# A nanobody against a YolD-like protein

A tryptophan at the start of a short strand is the most distinctive residue of this site on a YolD-like family protein from Paenibacillus. The binder was a nanobody of 121 residues, edited in successive variants that were each compared with the current lead, the best design up to that point. All structures were computed, and every outcome was judged from a modelled interface rather than measured.

Target sequence: MLTPTAKANIEHMAEWDQVTVGGYVVGENIRFEVNRTDKIFTVKMFDRLVLLNEDSFLTAAEVIKYIDRS

Starting nanobody: QVQLQESGGGVVGPGGSLRLACAFSGREFSIIRMAWFRQTPGEERDFVAAINGRGGSTSYGDFVEGRFTITRDNAKNTVNLQMNFLKPEDTADYYCAAQIQTGEYRLKPYWGQGTQVTVSS

Modelled complex:
Amino acid sequence: MLTPTAKANIEHMAEWDQVTVGGYVVGENIRFEVNRTDKIFTVKMFDRLVLLNEDSFLTAAEVIKYIDRS
Amino acid sequence: QVQLQESGGGVVGPGGSLRLACAFSGREFSIIRMAWFRQTPGEERDFVAAINGRGGSTSYGDFVEGRFTITRDNAKNTVNLQMNFLKPEDTADYYCAAQIQTGEYRLKPYWGQGTQVTVSS
Repeated sequence: MLTPTAKANIEHMAEWDQVTVGGYVVGENIRFEVNRTDKIFTVKMFDRLVLLNEDSFLTAAEVIKYIDRS
Repeated sequence: QVQLQESGGGVVGPGGSLRLACAFSGREFSIIRMAWFRQTPGEERDFVAAINGRGGSTSYGDFVEGRFTITRDNAKNTVNLQMNFLKPEDTADYYCAAQIQTGEYRLKPYWGQGTQVTVSS
């Protein structure tokens, strides 16, 4: 679930930043790694150590929308 | 404390090759994601190549077109960029970067000083 802090971190990502969302507590298996590279956001969705999905977006708003609906 | 030192830049003719090196000082190099970026005056930095820690998976900018290879040597704490078939448009300042944890859920790039590559036509 996206917190206000996580949204702000994503919105303020600079080139080659990484932000992690989710997986904050034991039992929270789903987490997202957001990387900003070459002005594109790549979002990886993990269940623990297993990569479930990887998608790319042009804007932070799209990233937030993707994570919020997952 | 993280420090990065690039080397291997120089002047080469079109079609030539250069091998850049980046020496990393700091803890836990083997799990740190490393990259090369390049920049010409007045432009934003362009992504060249990245290499993950652990399994060492790589990614490249579209303009590389198979001409460059990024590798890492975890025993020496170094990352290399092998640059082949160089073109005049590859002329730039090349920066090594390390993705360093700066908060519980954030990594940010720590940049080297750069090494100049000049491809004269």

Numbering runs sequentially along each chain and follows no antibody scheme. In the starting model, the target's Trp16 was surrounded by the nanobody's Arg33 and Ala35 from CDR1, Phe37 from the framework, and Ala97, Gln99 and Pro109 from CDR3. Another stretch of CDR3 paired, backbone to backbone, with the target strand at Gln18 and Thr20.

## Trp16 and the adjoining strand

The first variant changed the nanobody's Ala35 to Leu, at a position where a lone methyl group rested against the target's Trp16. Predicted affinity fell sharply, and the complex could no longer be modelled with confidence. The likely reason was that leucine needed space already occupied by the tryptophan ring.

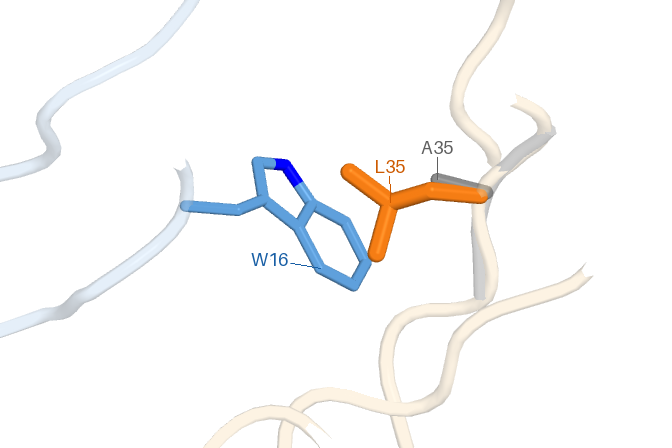
Ala35 to Leu near target Trp16, overlaid on the earlier pose, with the old side chain gray, the new one orange and target residues blue. Only one of the repeated predictions is pictured each time, with dashes for its possible hydrogen bonds; a bond that most other predictions lack is treated as absent in the text.

The next variant combined three CDR3 edits: Gln99 to Leu, Tyr105 to Asp and Leu107 to Gln. Gln99 had touched the target's Trp16 and hydrogen-bonded to its backbone. Tyr105 and Leu107 had paired with the backbone of Thr20 and Gln18, respectively, with Tyr105 also reaching Tyr24. The set was predicted to weaken binding greatly and gave no reliable pose. Leucine could not have supplied the side-chain hydrogen bond at 99, but no single edit could be blamed.

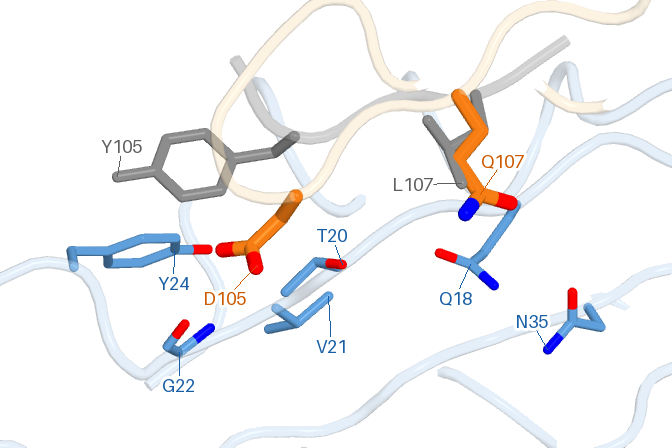
Tyr105 to Asp and Leu107 to Gln, overlaid on the earlier pose, with target Gln18, Thr20 and Tyr24 among the residues drawn.

Arg33 to Val was then paired with Tyr105 to His. The arginine had lain against the target's Trp16 and hydrogen-bonded to Asn35, while the tyrosine had touched Thr20 and Tyr24. Predicted affinity decreased. His105 kept the tyrosine's contacts, and the nanobody's Arg106 newly touched Val19, but Val33 met only Trp16. Shortening residue 33 may have been the cost, although the pair did not isolate it.

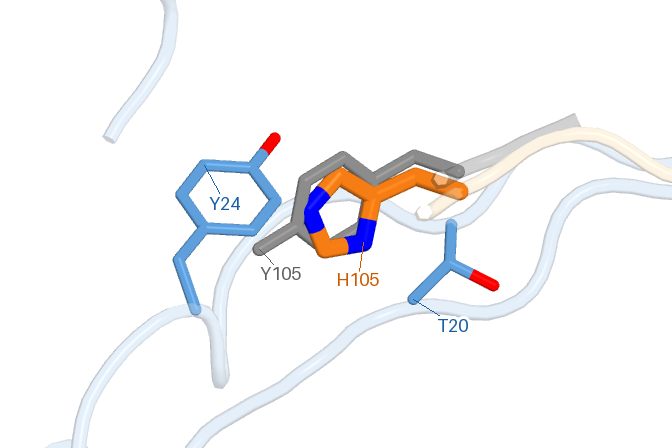
Tyr105 to His beside target Thr20 and Tyr24.

## CDR3 and CDR1 around Trp16 and Asp17

Near the end of CDR3, Lys108 to His and Pro109 to Ala were made together. The lysine had formed a salt bridge with the target's Asp17, and the proline had leaned on Trp16. Predicted affinity rose, and this variant became the current lead.

His108 touched Asp17 and hydrogen-bonded to it, while Ala109 kept the Trp16 contact and added a backbone hydrogen bond to Asp17. In the framework, Glu44 and Trp111 gained contacts with the target's Lys39 and Glu15, and Phe47 lost one with Asp38. Proline has no backbone NH to donate, so replacing it plausibly allowed the new bond, though the gain belonged to the pair.

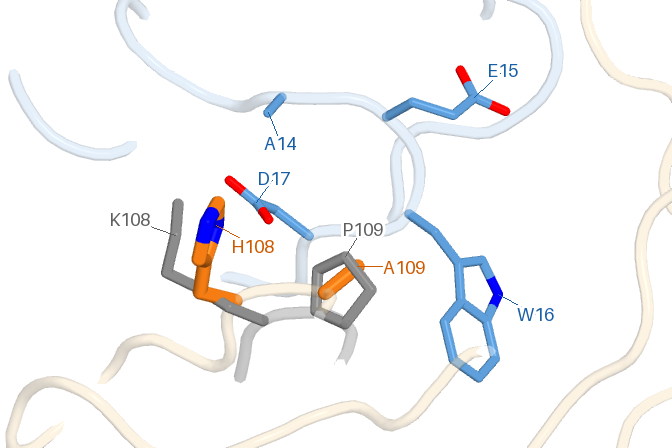
Lys108 to His and Pro109 to Ala beside target Ala14, Glu15, Trp16 and Asp17.

At the start of CDR3, Ala97 to Leu was combined with Ala98 to Tyr. Ala97 had sat against the target's Trp16, which Ala98 only grazed. A large drop in predicted affinity followed, with no dependable model of the complex. Two bulkier side chains may have crowded the tryptophan or distorted the base of the loop.

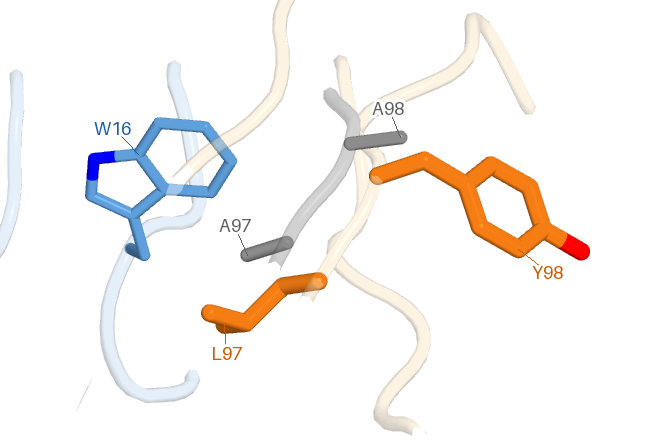
Ala97 to Leu and Ala98 to Tyr near target Trp16.

Arg106 to Phe replaced a CDR3 residue that formed a salt bridge with the target's Asp17. The edit was predicted to weaken binding severely, and the nanobody's placement became uncertain. Phenylalanine removed the charge, but it also put a broad, rigid ring where a flexible chain had been, so poor fit was a possible cause.

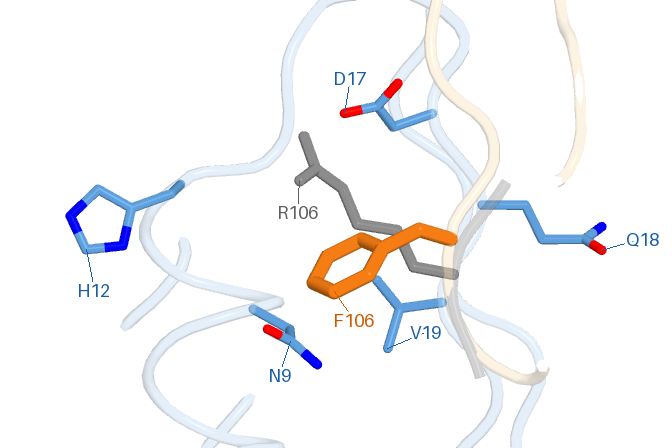
Arg106 to Phe with target Asn9, His12, Asp17, Gln18 and Val19.

In CDR1, Arg33 to Tyr altered a side chain whose contact in the current lead was the target's Trp16. Predicted affinity fell. Tyr33 still touched the tryptophan, so the contacts did not explain the loss. A stiff ring may have adapted less well to this edge of the site.

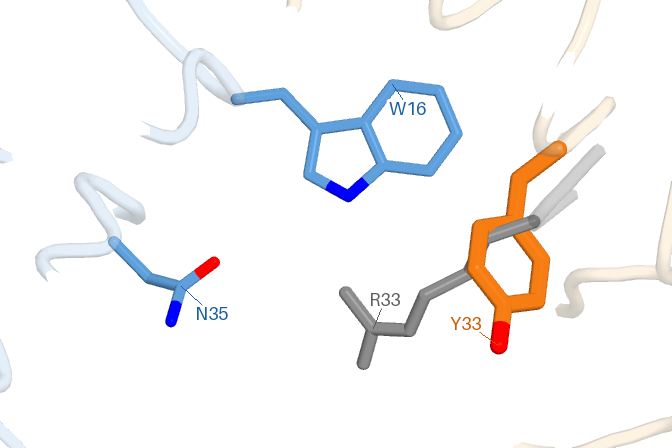
Arg33 to Tyr near target Trp16 and Asn35.

Ala97 to Val added two methyl groups to a CDR3 residue already touching the target's Trp16. This lowered predicted affinity. Val97 kept the contact, and the nanobody's Ala50 now met the tryptophan as well. The branched side chain may have nudged the ring from its preferred position, which would suggest little spare room at 97.

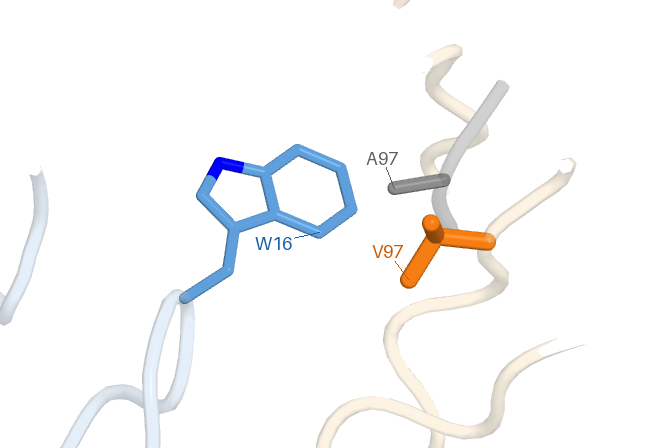
Ala97 to Val beside target Trp16.

## The paired strand and the rim of the tryptophan pocket

Tyr105 to Gly removed the CDR3 side chain that lay against the target's Thr20 and Tyr24. Predicted affinity increased, and the variant took over as the current lead. Gly105 preserved the backbone hydrogen bond to Thr20 without the ring's contacts, and the salt bridge from framework Glu44 to the target's Lys39 disappeared. Lost contacts could not account for a gain, but glycine's flexibility may have let the loop settle more easily against the strand.

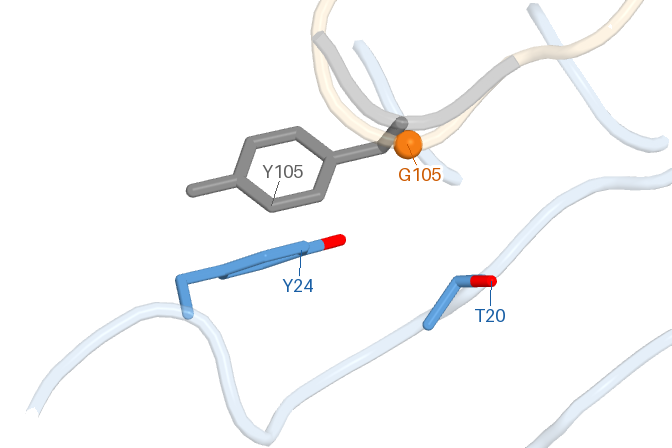
Tyr105 to Gly beside target Thr20 and Tyr24.

Arg33 to Phe placed a purely nonpolar ring where the nanobody's arginine had met the target's Trp16. Predicted affinity dropped steeply, and no trustworthy pose emerged. Taken with the tyrosine variant, this suggested that a neighbouring tryptophan was not enough to make position 33 suitable for an aromatic residue.

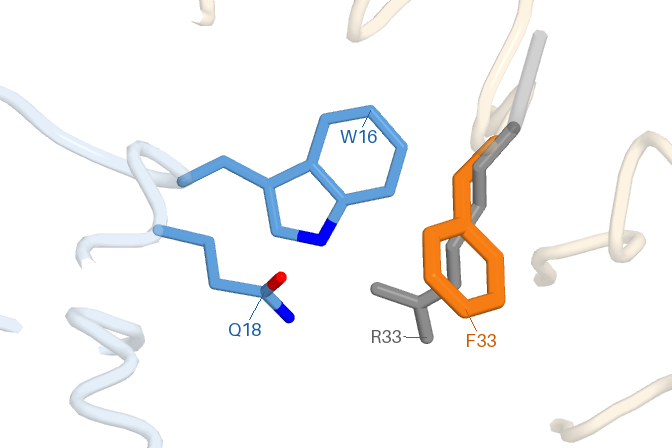
Arg33 to Phe, overlaid on the earlier pose, near target Trp16 and Gln18.

Another variant joined Ala98 to Leu, Arg106 to Lys and Leu107 to Pro in CDR3. Ala98 had just brushed the target's Trp16, Arg106 had touched Asn9 and formed a salt bridge with Asp17, and Leu107 had paired with Gln18. Together the edits were predicted to weaken binding greatly, leaving the pose in doubt. Proline was a reasonable suspect because it disrupts strand pairing, but its effect was not separated from the others.

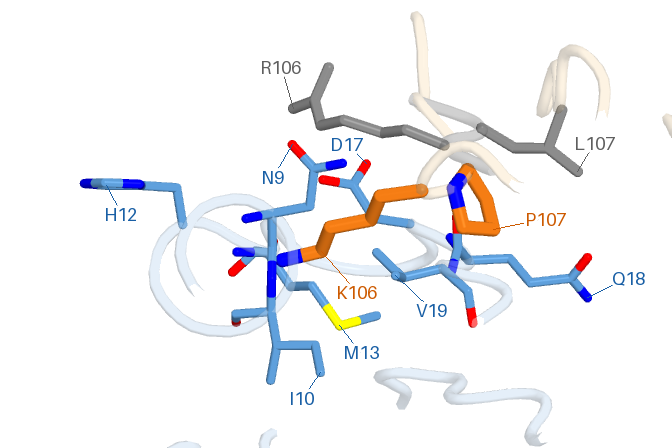
Arg106 to Lys and Leu107 to Pro, overlaid on the earlier pose, with target Asn9, Asp17 and Gln18 among the residues drawn.

Leu107 to Ile exchanged one isomer for another at the CDR3 position that met the target's Gln18 through both backbone and side chain. Predicted affinity fell a long way, and the complex was not confidently modelled. Isoleucine generally suits strands, so the problem may have been local shape: it branches one carbon closer to the backbone, where the two chains lay close together.

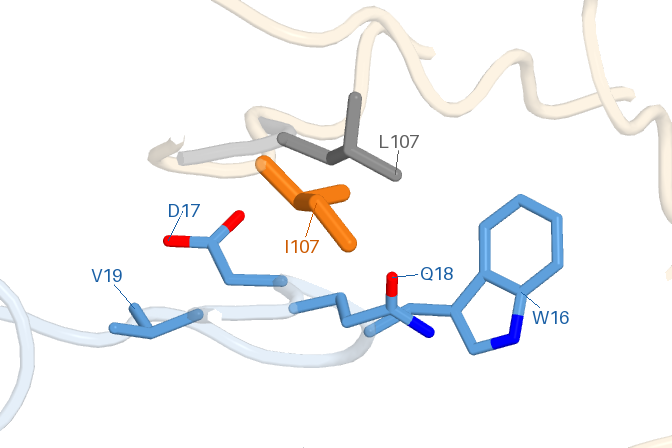
Leu107 to Ile, overlaid on the earlier pose, beside target Trp16, Asp17, Gln18 and Val19.

Gly105 to Pro changed a CDR3 residue whose only contact was its backbone hydrogen bond to the target's Thr20. The result was a large decrease in predicted affinity. Pro105 retained that bond and touched Thr20 and Tyr24, while the nanobody's Arg106 lost contact with Asn9. Fixing the backbone in a ring may have strained the loop, consistent with the earlier preference for glycine.

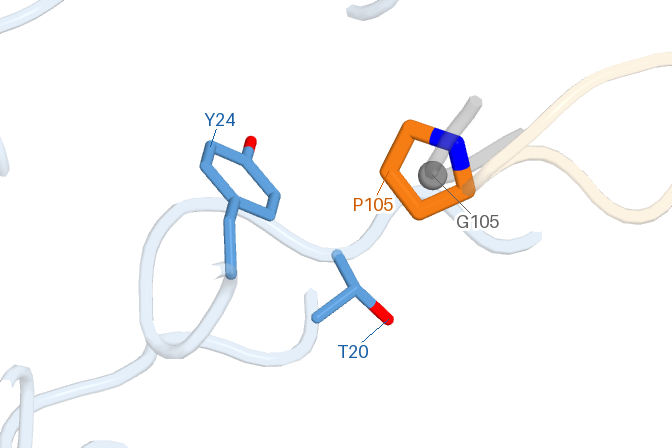
Gly105 to Pro beside target Thr20 and Tyr24.

Gln99 to Phe was next combined with Arg106 to Thr. In the nanobody, Gln99 had contacted the target's Trp16 and bonded to its backbone, and Arg106 had engaged Asn9 and Asp17. Predicted affinity decreased sharply, with no credible pose. Both polar interactions were presumably lost and both side chains changed shape, so the cause remained unresolved.

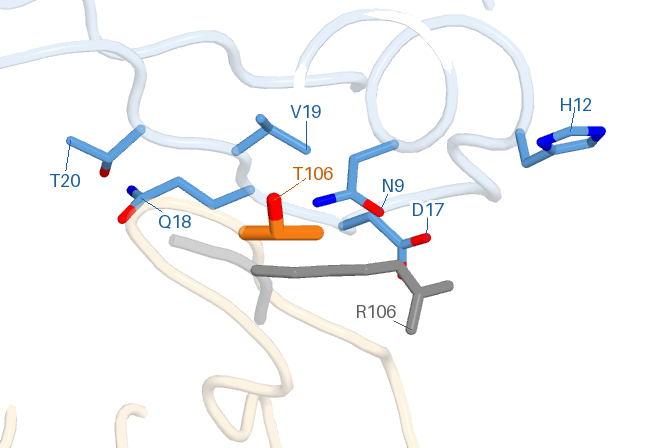
Arg106 to Thr, overlaid on the earlier pose, with target Asn9, His12 and Asp17 among the residues drawn.

Arg33 to Gly removed the CDR1 side chain lying against the target's Trp16. This was predicted to weaken binding greatly. Gly33 hardly reached the tryptophan, and the nanobody shifted on the target. The side chain at 33 therefore appeared to help hold the pose.

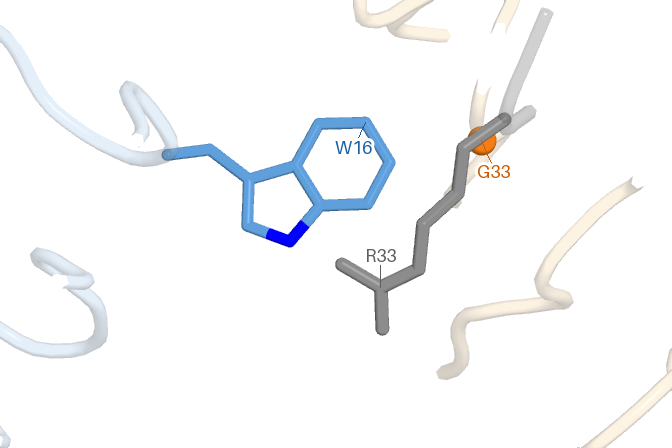
Arg33 to Gly near target Trp16.

## The polar residues flanking Trp16

Gln99 to Arg, Arg106 to Leu and His108 to Arg redistributed the charges of CDR3. Gln99 had bonded to the backbone of the target's Trp16, Arg106 had met Asn9 and Asp17, and His108 had hydrogen-bonded to Asp17. Predicted affinity rose, making this variant the current lead.

Arg99 kept both glutamine interactions with Trp16 and added a hydrogen bond to the target's Asn35. Leu106 touched Asn9, while Arg108 took over the salt bridge to Asp17 and bonded to the backbone of His12. The long arginines seemed well suited to reaching two partners each, although no edit could be credited alone. A positive charge at 106 was evidently dispensable in this setting.

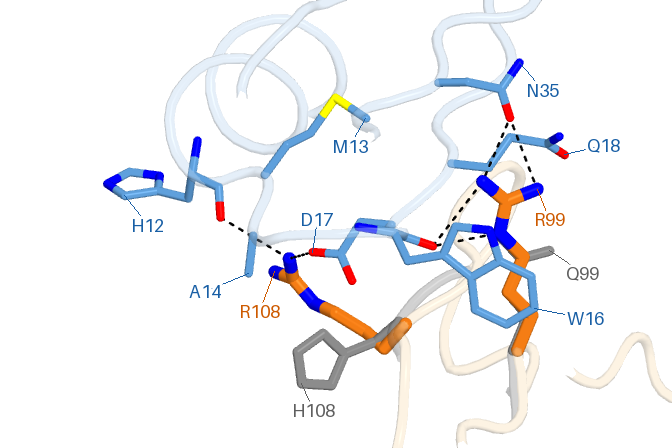
Gln99 to Arg and His108 to Arg, with target His12, Trp16, Asp17 and Asn35 among the residues drawn.

Arg33 to Glu reversed the charge of the CDR1 residue resting against the target's Trp16. The edit was predicted to strengthen binding, and the variant became the current lead. Glu33 maintained the tryptophan contact, and the nanobody's Arg99 gained one with Gln18. Glutamate, like arginine, offered a flexible chain with a polar tip. Its negative charge may also have helped position the newly introduced Arg99, so the benefit might depend on that residue.

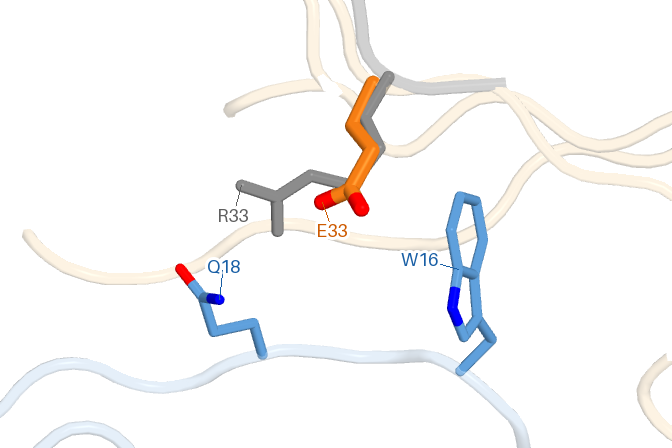
Arg33 to Glu near target Trp16 and Gln18.

## What the target wants

That variant was the best overall, with a confidently modelled interface and a predicted affinity far above that of the start. It carried Glu33, Arg99, Gly105, Leu106, Arg108 and Ala109.

Final nanobody: QVQLQESGGGVVGPGGSLRLACAFSGREFSIIEMAWFRQTPGEERDFVAAINGRGGSTSYGDFVEGRFTITRDNAKNTVNLQMNFLKPEDTADYYCAARIQTGEGLLRAYWGQGTQVTVSS

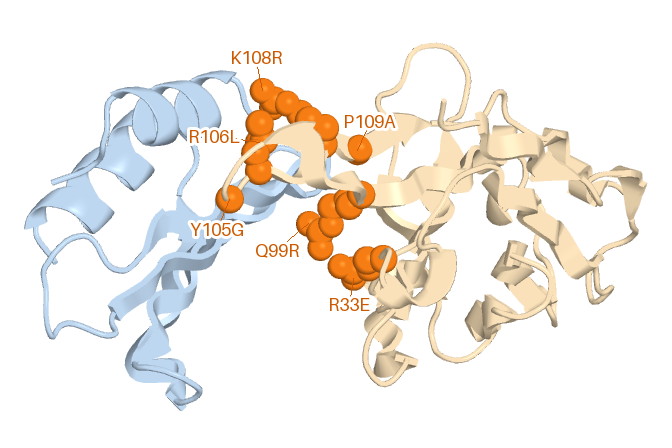
The final complex, with the target pale blue, the nanobody pale orange and the side chains that differ from the start shown as orange spheres.

The predictions favored a close-fitting pocket for the target's Trp16, with small alanines at nanobody positions 35 and 97, alongside Phe37 and Ala109. At the rim, they favored a flexible, charged side chain at 33, specifically glutamate once Arg99 was present. The preferred residues at 99 bonded to the Trp16 backbone, with arginine also reaching the target's Asn35.

Along CDR3, the models favored backbone pairing with Thr20 and Gln18 through Gly105 and Leu107. Asp17 was met by Arg108 and the backbone of Ala109, and Asn9 by Leu106, though these residues were tested only in combinations. The framework added contacts from Trp111 to Glu15, Phe47 to Thr37 and Asp38, and Glu44 to Lys39, whose salt bridge was present again in the final model. The like charges of nanobody Asp46 and target Asp38 remained close together and untested.

The predictions argued against extra bulk at 35 or 97, an aromatic ring or glycine at 33, proline at 105, phenylalanine at 106 and isoleucine at 107.